# Nanobody substitutions against a DUF3617 family protein

The target was a DUF3617 family protein from Pseudomonadota. Its binding site centred on a short helix, the preceding loop and a neighbouring stretch of strand and loop.

Target sequence: MQYKKSVLALCVALMAAHGAAHEPAPTAKQATKAQAAKQPPLPARKSGLWEVTVRSDDLVLKRAGQAPQRPLTVRQCTSPEAEPAMLTSIMPGQDDCHGLKVPRRTKGAGYDITTVCYVHGNRLNAQMELRGDLQSAYSGTYNVTYPQTPFNNTGRMVFEGRWLGACSASQRPGDMVLPNGVTVNVVDDRKRAESHDHEGHKH

Starting nanobody, numbered sequentially along the chain: QLQLVESGGGLVQAGGSMRLSCAASGSISGYEMGWHRQAPGKQRELVAAILDDETKYDDSVKGRFTISRDNTKNTVYLQMNSLKVEDTAVYYCARVDTDPYGPTFYWGQGTQVTVSS

In silico complex, binder last:
């Protein structure tokens, strides 16, 4: 069973897990698929090329003996068709998510986004503060908390997005250029991961 | 393969005390360890967690329960004082392993704690 999600390859280093002996189930397994189909859409960025920088000021990474993380910068070519897979593609814990809420912020432009996800049966709460109009620039914060494994909470990740104009002629929607220069396609990777995940989880 | 074995459960009167032990077949040093409980008809929930010298507790047990560990014996303990009927549950020990996709559990088999009024 392949658990690697190429959509999350960039940020997966923060934490992912193999299930052990127990899995807390949502109310029903079919509800998982039906709930995903009923979830509100994520906000959409202006089509074109975005430069996205993510950094962590997370003390948890320092306590785990890891070196301070350098900022991570990617470039994403997005479109209306690709954007649902791309906006959060660099955020950890974006697998098996339910209960997505996308209310507008009460002050300023943007959204306060929350969802509950399951990684190998371990429940997490994901919270994203997204600021800006998503046309020229945005910024925000992202947190993952694990109520059942509280020493694995990520703390605050900080991100910024900047619109760079049209995608180049050699790029296609879904393309993401990683810091090492490698290009992956988030839409293709999401389709591959969804096919593998439909084979189910093991207890 | 890591195995966790809980012991020390049983029947106790409300107001009483009990100490649970969790023996691991491998190292627990440097790992988050936890005690969880599952009451009848409820979901399994965290009771207490420990990483190195830091501890965290569910609010319902704070001040009454103490988690501790002995890395040389690969054993985690839960001292439970001032027990209440609401503490009745199966108690599970867990070791948390972390990989690139996040934290996951190794669970023990559980030990029953029954608090009578």
């Amino acid at each position: 069973m392949q658990y690697k999600k190429s959509v999350l390859a960039l940020c997966v280093a923060l934490m992912a897990a193999h299930g052990a002996a127990h899995e807390p189930a949502p109310t029903a397994k079919q509800a998982t698929k039906a709930q995903a189909a009923k979830q509100p859409p994520l906000p959409a960025r202006k089509s074109g090329l975005w430069e996205v920088t993510v950094r962590s000021d997370d003390l948890v990474l320092k306590r785990a003996g890891q070196a301070p993380q350098r900022p991570l910068t990617v470039r994403q070519c997005t479109s209306p068709e690709a954007e649902p897979a791309m906006l959060t593609s660099i955020m950890p814990g974006q697998d098996d998510c339910h209960g997505l809420k996308v209310p507008r912020r009460t002050k300023g432009a943007g959204y306060d986004i929350t969802t509950v996800c399951y990684v190998h049966g371990n429940r997490l709460n994901a919270q994203m503060e997204l600021r800006g109009d998503l046309q020229s620039a945005y910024s925000g914060t992202y947190n993952v908390t694990y109520p059942q494994t509280p020493f694995n909470n990520t703390g605050r990740m900080v991100f910024e997005g900047r619109w760079l104009g049209a995608c180049s002629a050699s790029q296609r929607p879904g393309d993401m250029v990683l810091p090492n220069g490698v290009t992956v396609n988030v839409v293709d990777d999401r389709k591959r991961a969804e096919s593998h995940d439909h084979e189910g989880h093991k207890h | 393969q890591l195995q966790l074995v809980e012991s020390g459960g049983g029947l106790v009167q409300a107001g009483g005390s009990m100490r649970l032990s969790c023996a691991a077949s491998g190292s627990i040093s440097g790992y988050e360890m936890g005690w969880h409980r599952q009451a009848p008809g409820k979901q399994r929930e965290l009771v207490a967690a420990i990483l190195d010298d830091e501890t965290k507790y569910d609010d319902s047990v704070k001040g009454r329960f103490t988690i501790s560990r002995d890395n040389t014996k690969n054993t985690v303990y839960l001292q439970m004082n001032s027990l209440k009927v609401e503490d009745t549950a199966v108690y599970y020990c867990a070791r948390v392993d972390t990989d690139p996709y996040g934290p996951t559990f190794y669970w023990g088999q559980g030990t029953q704690v029954t608090v009578s009024s």

All structures and outcomes described here were computed, and none was tested experimentally.

Initially, the nanobody's CDR2 covered target Pro150 and Phe151 in the helix, while its framework residues His36 and Leu46 hydrogen-bonded to target Gln148. Glu32 in CDR1 reached target Thr149, Phe151 and Asn152, and CDR3 lay across target Asn122, Tyr146 and Thr149. Each trial modified the baseline, meaning the best design up to that point.

Trial 1. P103M/F105W changed two CDR3 residues. Pro103 had rested on target Tyr146, Thr149 and Asn152, its backbone hydrogen-bonded to Asn122, and Phe105 had touched target Asn122, Gln148 and Thr149. The result was a large predicted loss, with no reliable binding mode. Either larger side chain may have crowded the site, or the loop may have needed proline's rigidity.

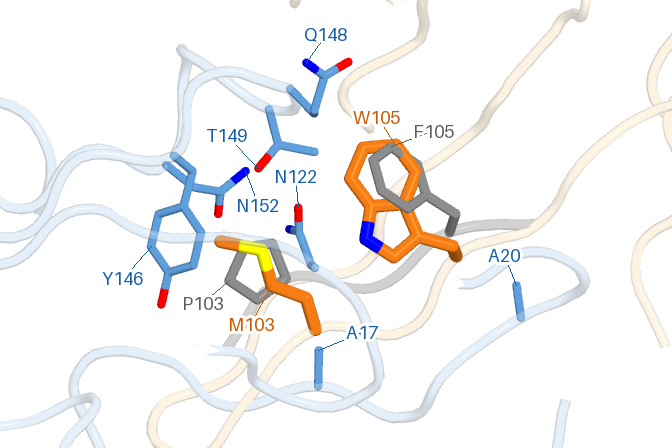
P103M/F105W overlaid on the earlier pose near target Asn122, Tyr146 and Thr149, with old side chains gray, new ones orange and target residues blue. Dashes in these pictures mark polar contacts in a single prediction; a bond that most other predictions lack is treated as absent in the text.

Trial 2. P100E/T104Q replaced two lightly engaged CDR3 residues: Pro100 had grazed target Val12 and Ala16, and Thr104 target His120. The pair was predicted to stabilize the complex and entered the baseline. Glu100 made backbone hydrogen bonds to target His18 and Gly19, while binder Gln104 and Asp99 settled against target His120. A freer backbone or glutamine's longer reach could have helped, but their effects were not separated.

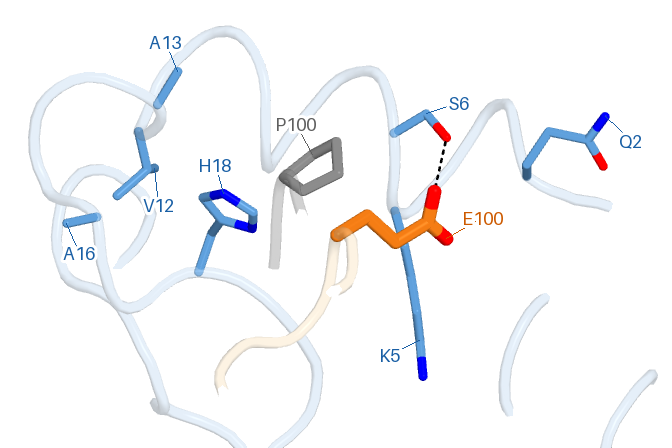
P100E with target Val12, Ala16 and His18.

Trial 3. E100S/P103I altered binder Glu100, bonded to target His18 and Gly19, and binder Pro103, seated on target Tyr146, Thr149 and Asn152. A large predicted loss followed, and the nanobody could not be placed with confidence. Since serine can offer the same backbone bonds as glutamate, suspicion fell more on removing the proline.

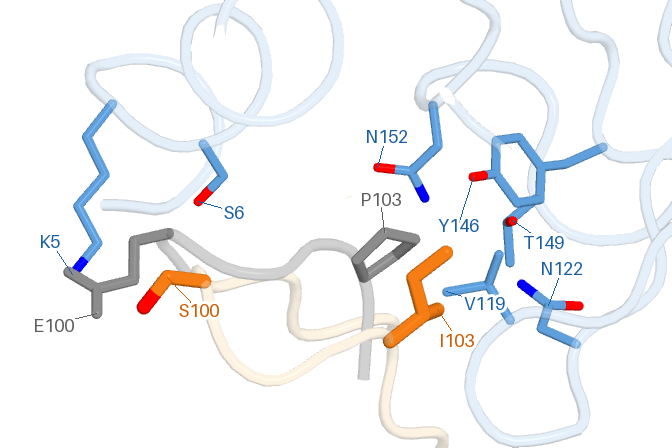
E100S/P103I with target Asn122, Tyr146, Thr149 and Asn152.

Trial 4. T98V removed the hydroxyl from a CDR3 threonine that had hydrogen-bonded to target Asn152. This gave a predicted gain and was carried forward. The nanobody shifted, leaving Val98 only brushing that asparagine. The contacts did not explain the gain, although the similarly shaped, nonpolar valine may have suited the loop's conformation.

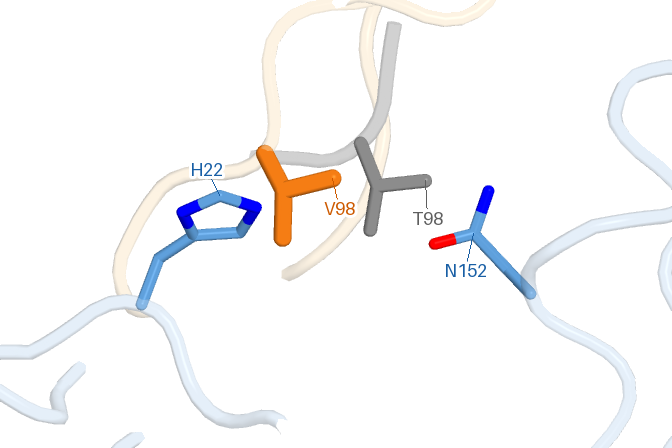
T98V with target His22 and Asn152.

Trial 5. A49W/D99T changed Ala49 in CDR2, which had lain against target Pro150 and Phe151, and Asp99 in CDR3, by then hydrogen-bonded to target His120. The combination was predicted to destabilize the complex severely. No dependable arrangement emerged. Tryptophan plausibly did not fit beside the helix, though losing the aspartate could also have mattered.

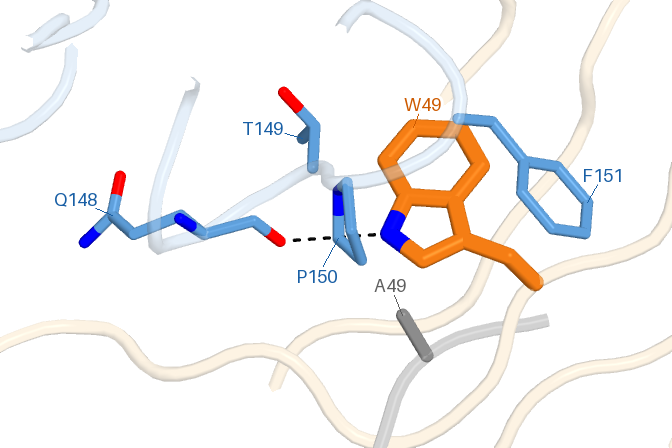
A49W with target Gln148, Thr149, Pro150 and Phe151.

Trial 6. L51M/K56W substituted two CDR2 residues that had both touched target Phe151, the lysine also reaching target Pro150. The outcome was a predicted loss. Both new side chains kept those partners, but the nanobody moved: its Glu32 gained hydrogen bonds to the helix backbone, and its Asp99 lost packing against target His120. Accommodating the new shapes may have cost contact elsewhere.

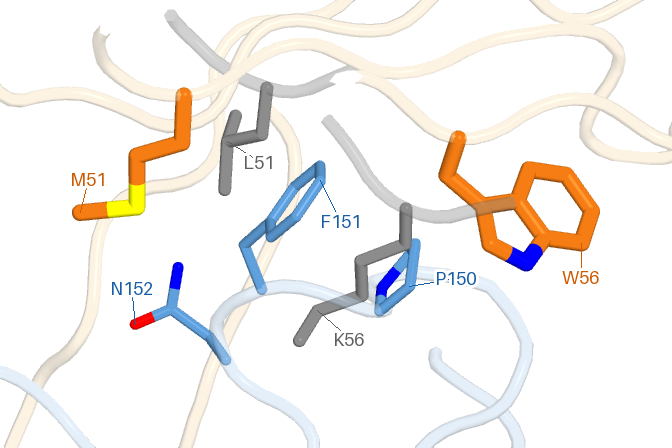
L51M/K56W with target Pro150, Phe151 and Asn152.

Trial 7. L51Q put a polar amide in place of the CDR2 leucine lying on target Phe151. It was predicted to destabilize the complex. Gln51 still met the ring in a shifted pose, and binder Glu32 gained a hydrogen bond to that residue's backbone. Leucine was probably the better hydrophobic partner, since glutamine is costly to withdraw from water.

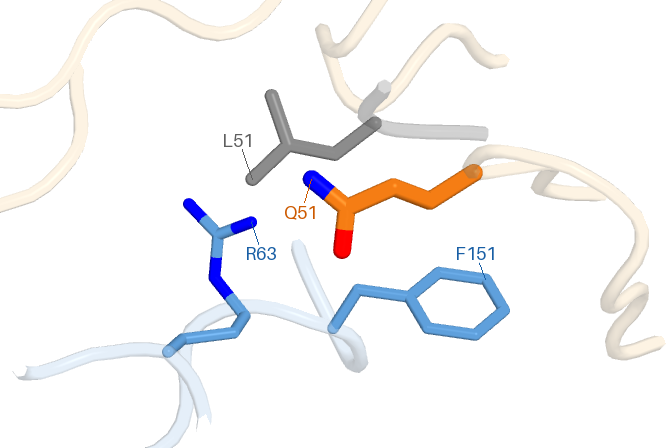
L51Q with target Arg63 and Phe151.

Trial 8. Y101T shortened a CDR3 tyrosine that had begun beside target Tyr3 and Lys4 but now leaned on target His120. A predicted loss resulted. Thr101 hydrogen-bonded to the histidine, and a change in pose brought binder Tyr31 onto target Gln2. In this setting, the new bond apparently did not make up for the aromatic packing.

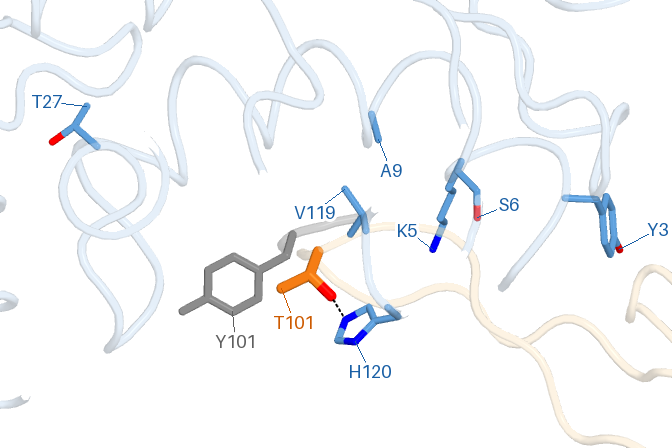
Y101T with target Tyr3, Val119 and His120.

Trial 9. D99Y/Y101N replaced two CDR3 residues that had packed against target His120, with Asp99 also supplying a hydrogen bond. The predicted loss was large. In the altered pose Tyr99 hardly reached the histidine, although Asn101 hydrogen-bonded to it and touched target Val119. Binder Glu54 gained a salt bridge to target Arg63, while binder Glu45 lost its bond to target Gln148. Removing the short, hydrogen-bonding aspartate was one plausible cause.

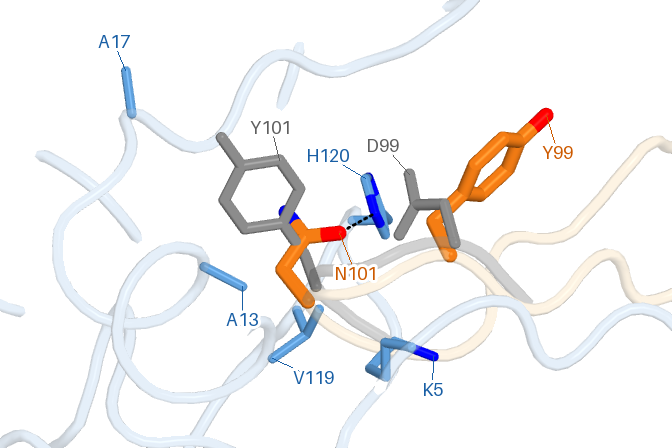
D99Y/Y101N near target Val119 and His120, with the earlier binder overlaid on the new pose.

Trial 10. P103I/Q104T exchanged the binder proline resting on target Tyr146, Thr149 and Asn152, and returned binder Gln104, a neighbour of target His120, to threonine. Together they were predicted to destabilize the complex greatly, leaving no trustworthy pose. P103I was shared with trial 3 and seemed the likelier cause, though again it had not been tested alone.

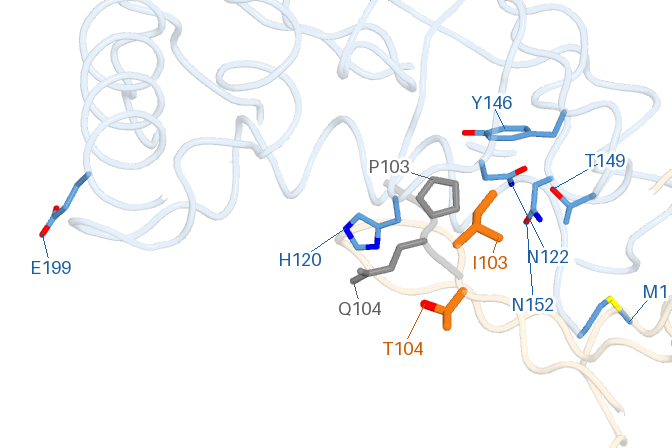
P103I/Q104T with target His120, Tyr146, Thr149 and Asn152.

Trial 11. Y101L/P103G removed the binder's tyrosine ring from target His120 and its proline ring from target Tyr146, Thr149 and Asn152. This produced a large predicted loss. After repositioning, Leu101 lay on target Val119, Gly103 made only glancing contacts, and binder Glu32 lost its hydrogen bond to target Asn152. Glycine may have both emptied the proline's seat and loosened the loop.

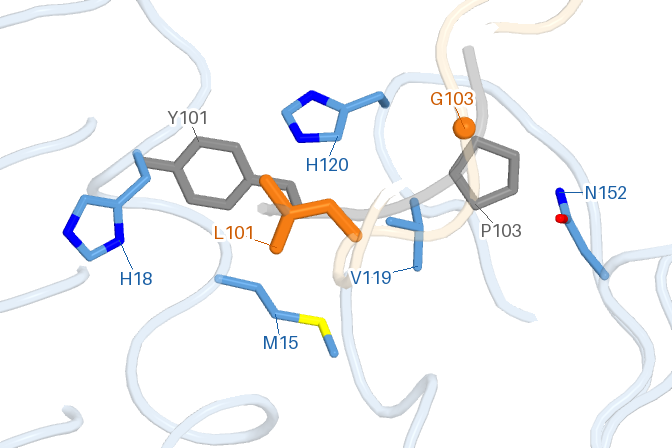
Y101L/P103G near target Val119, His120 and Asn152, with the earlier binder overlaid on the new pose.

Trial 12. P103I alone changed the CDR3 residue nestled against target Tyr146, Thr149 and Asn152. It was enough for a large predicted loss, with no credible placement of the nanobody. Isoleucine is also nonpolar, so proline's compact ring and constrained backbone probably mattered more than hydrophobicity. The methionine and glycine variants fitted that reading.

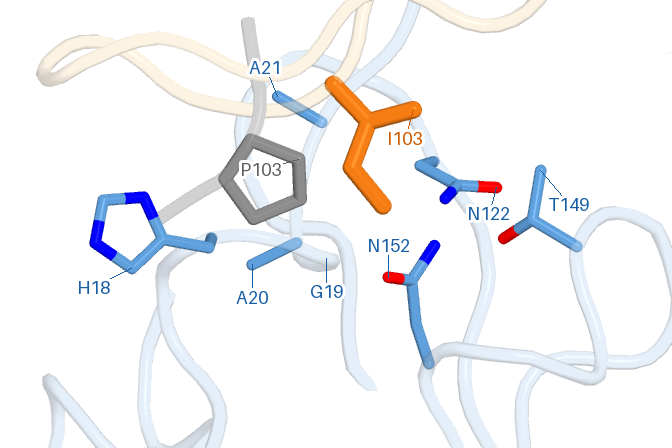
P103I with target Asn122, Thr149 and Asn152.

Trial 13. E32Q/Y101R neutralized binder Glu32, which had touched target Thr149 and Phe151 and hydrogen-bonded to Asn152, and replaced the binder tyrosine on target His120. The pair was predicted to destabilize the complex. Gln32 retained those contacts, and Arg101 kept the histidine while adding a salt bridge to target Asp95. However, binder Pro103 slipped off target Thr149 as the pose changed, which may have outweighed the new charge pair.

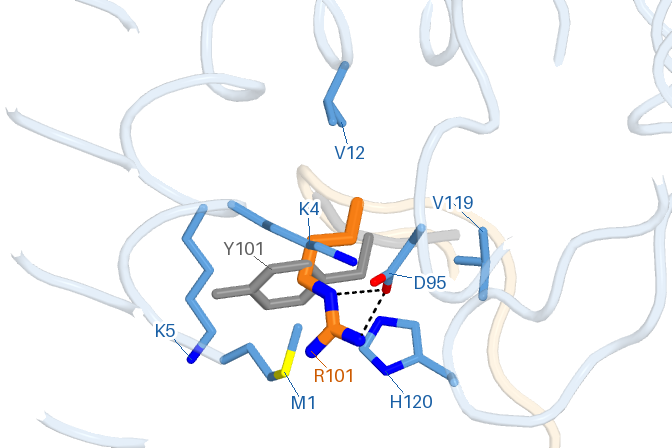
Y101R with target Asp95, Val119 and His120.

Trial 14. Y101T/F105I trimmed two CDR3 aromatics: Tyr101, lying on target His120, and Phe105, lying on target Asn122, Gln148 and Thr149. The result was a predicted gain, and both joined the baseline. Thr101 packed against target Val119 and His120, and Ile105 kept the phenylalanine's partners. As the nanobody resettled, target Gln148 traded hydrogen bonds with binder His36, Glu45 and Leu46 for one with the backbone of binder Arg44. Because Y101T alone had been a predicted loss on the same baseline, F105I made the difference, perhaps by allowing a closer fit. Whether it needed Thr101 was not tested.

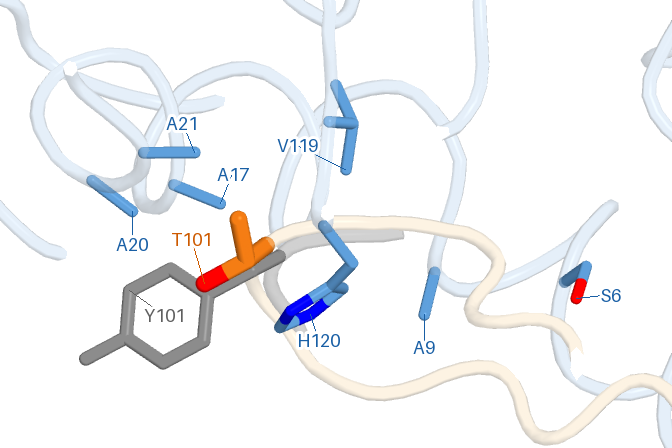
Y101T with target Val119 and His120.

Trial 15. Y31N changed a CDR1 tyrosine that had made no consistent contact with the target. It brought a predicted loss. Asn31 skimmed target Gln2, and in the shifted pose binder Glu32 gained a hydrogen bond to the backbone of target Phe151. These contacts offered no explanation, though the tyrosine may have supported the shape of CDR1.

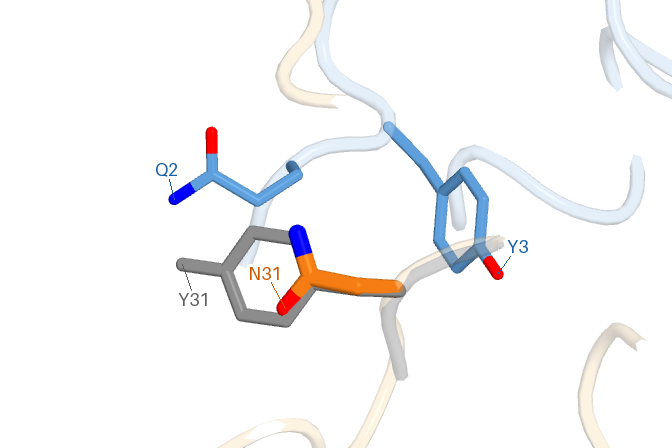
Y31N near target Gln2 and Tyr3, with the earlier binder overlaid on the new pose.

The best design came from trial 14 and carried T98V/P100E/Y101T/T104Q/F105I. It represented a large predicted gain over the start, with a confidently modelled interface.

Final nanobody: QLQLVESGGGLVQAGGSMRLSCAASGSISGYEMGWHRQAPGKQRELVAAILDDETKYDDSVKGRFTISRDNTKNTVYLQMNSLKVEDTAVYYCARVDVDETGPQIYWGQGTQVTVSS

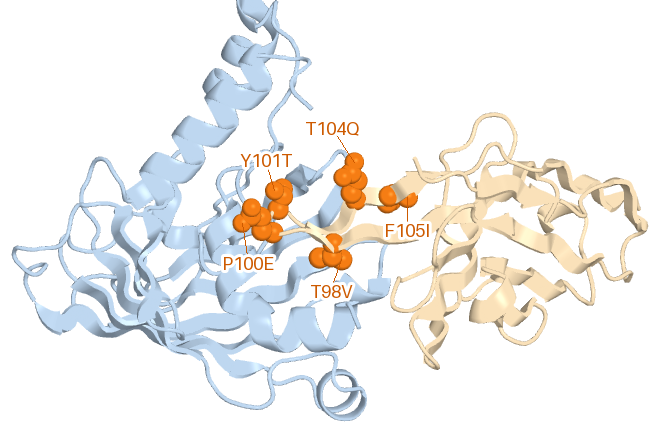
The whole final complex, with the target pale blue, the binder pale orange and side chains that differ from the start as orange spheres.

Overall, the predictions favored a binder that covered target Pro150 and Phe151 with a small Ala49, a hydrophobic Leu51 and the flexible chain of Lys56, while its Glu32 hydrogen-bonded to target Asn152. The clearest preference was for binder Pro103, beside target Asn122, Tyr146 and Asn152, as every variant lacking it showed a large predicted loss. Elsewhere in CDR3, they favored polar Asp99 and Gln104 around target His120, nonpolar Val98, and aliphatic Ile105 against target Gln148 and Thr149. Binder Thr101 was favored only alongside Ile105, and binder Glu100 was retained without a steady final contact.

The predictions argued against replacing binder Pro103, making position 51 polar or exchanging Tyr31 for asparagine. Bulky aromatics at binder positions 49, 56, 99 and 105 also looked unfavorable, although that evidence came from paired substitutions. Extra hydrogen bonds or salt bridges did not by themselves ensure a predicted gain.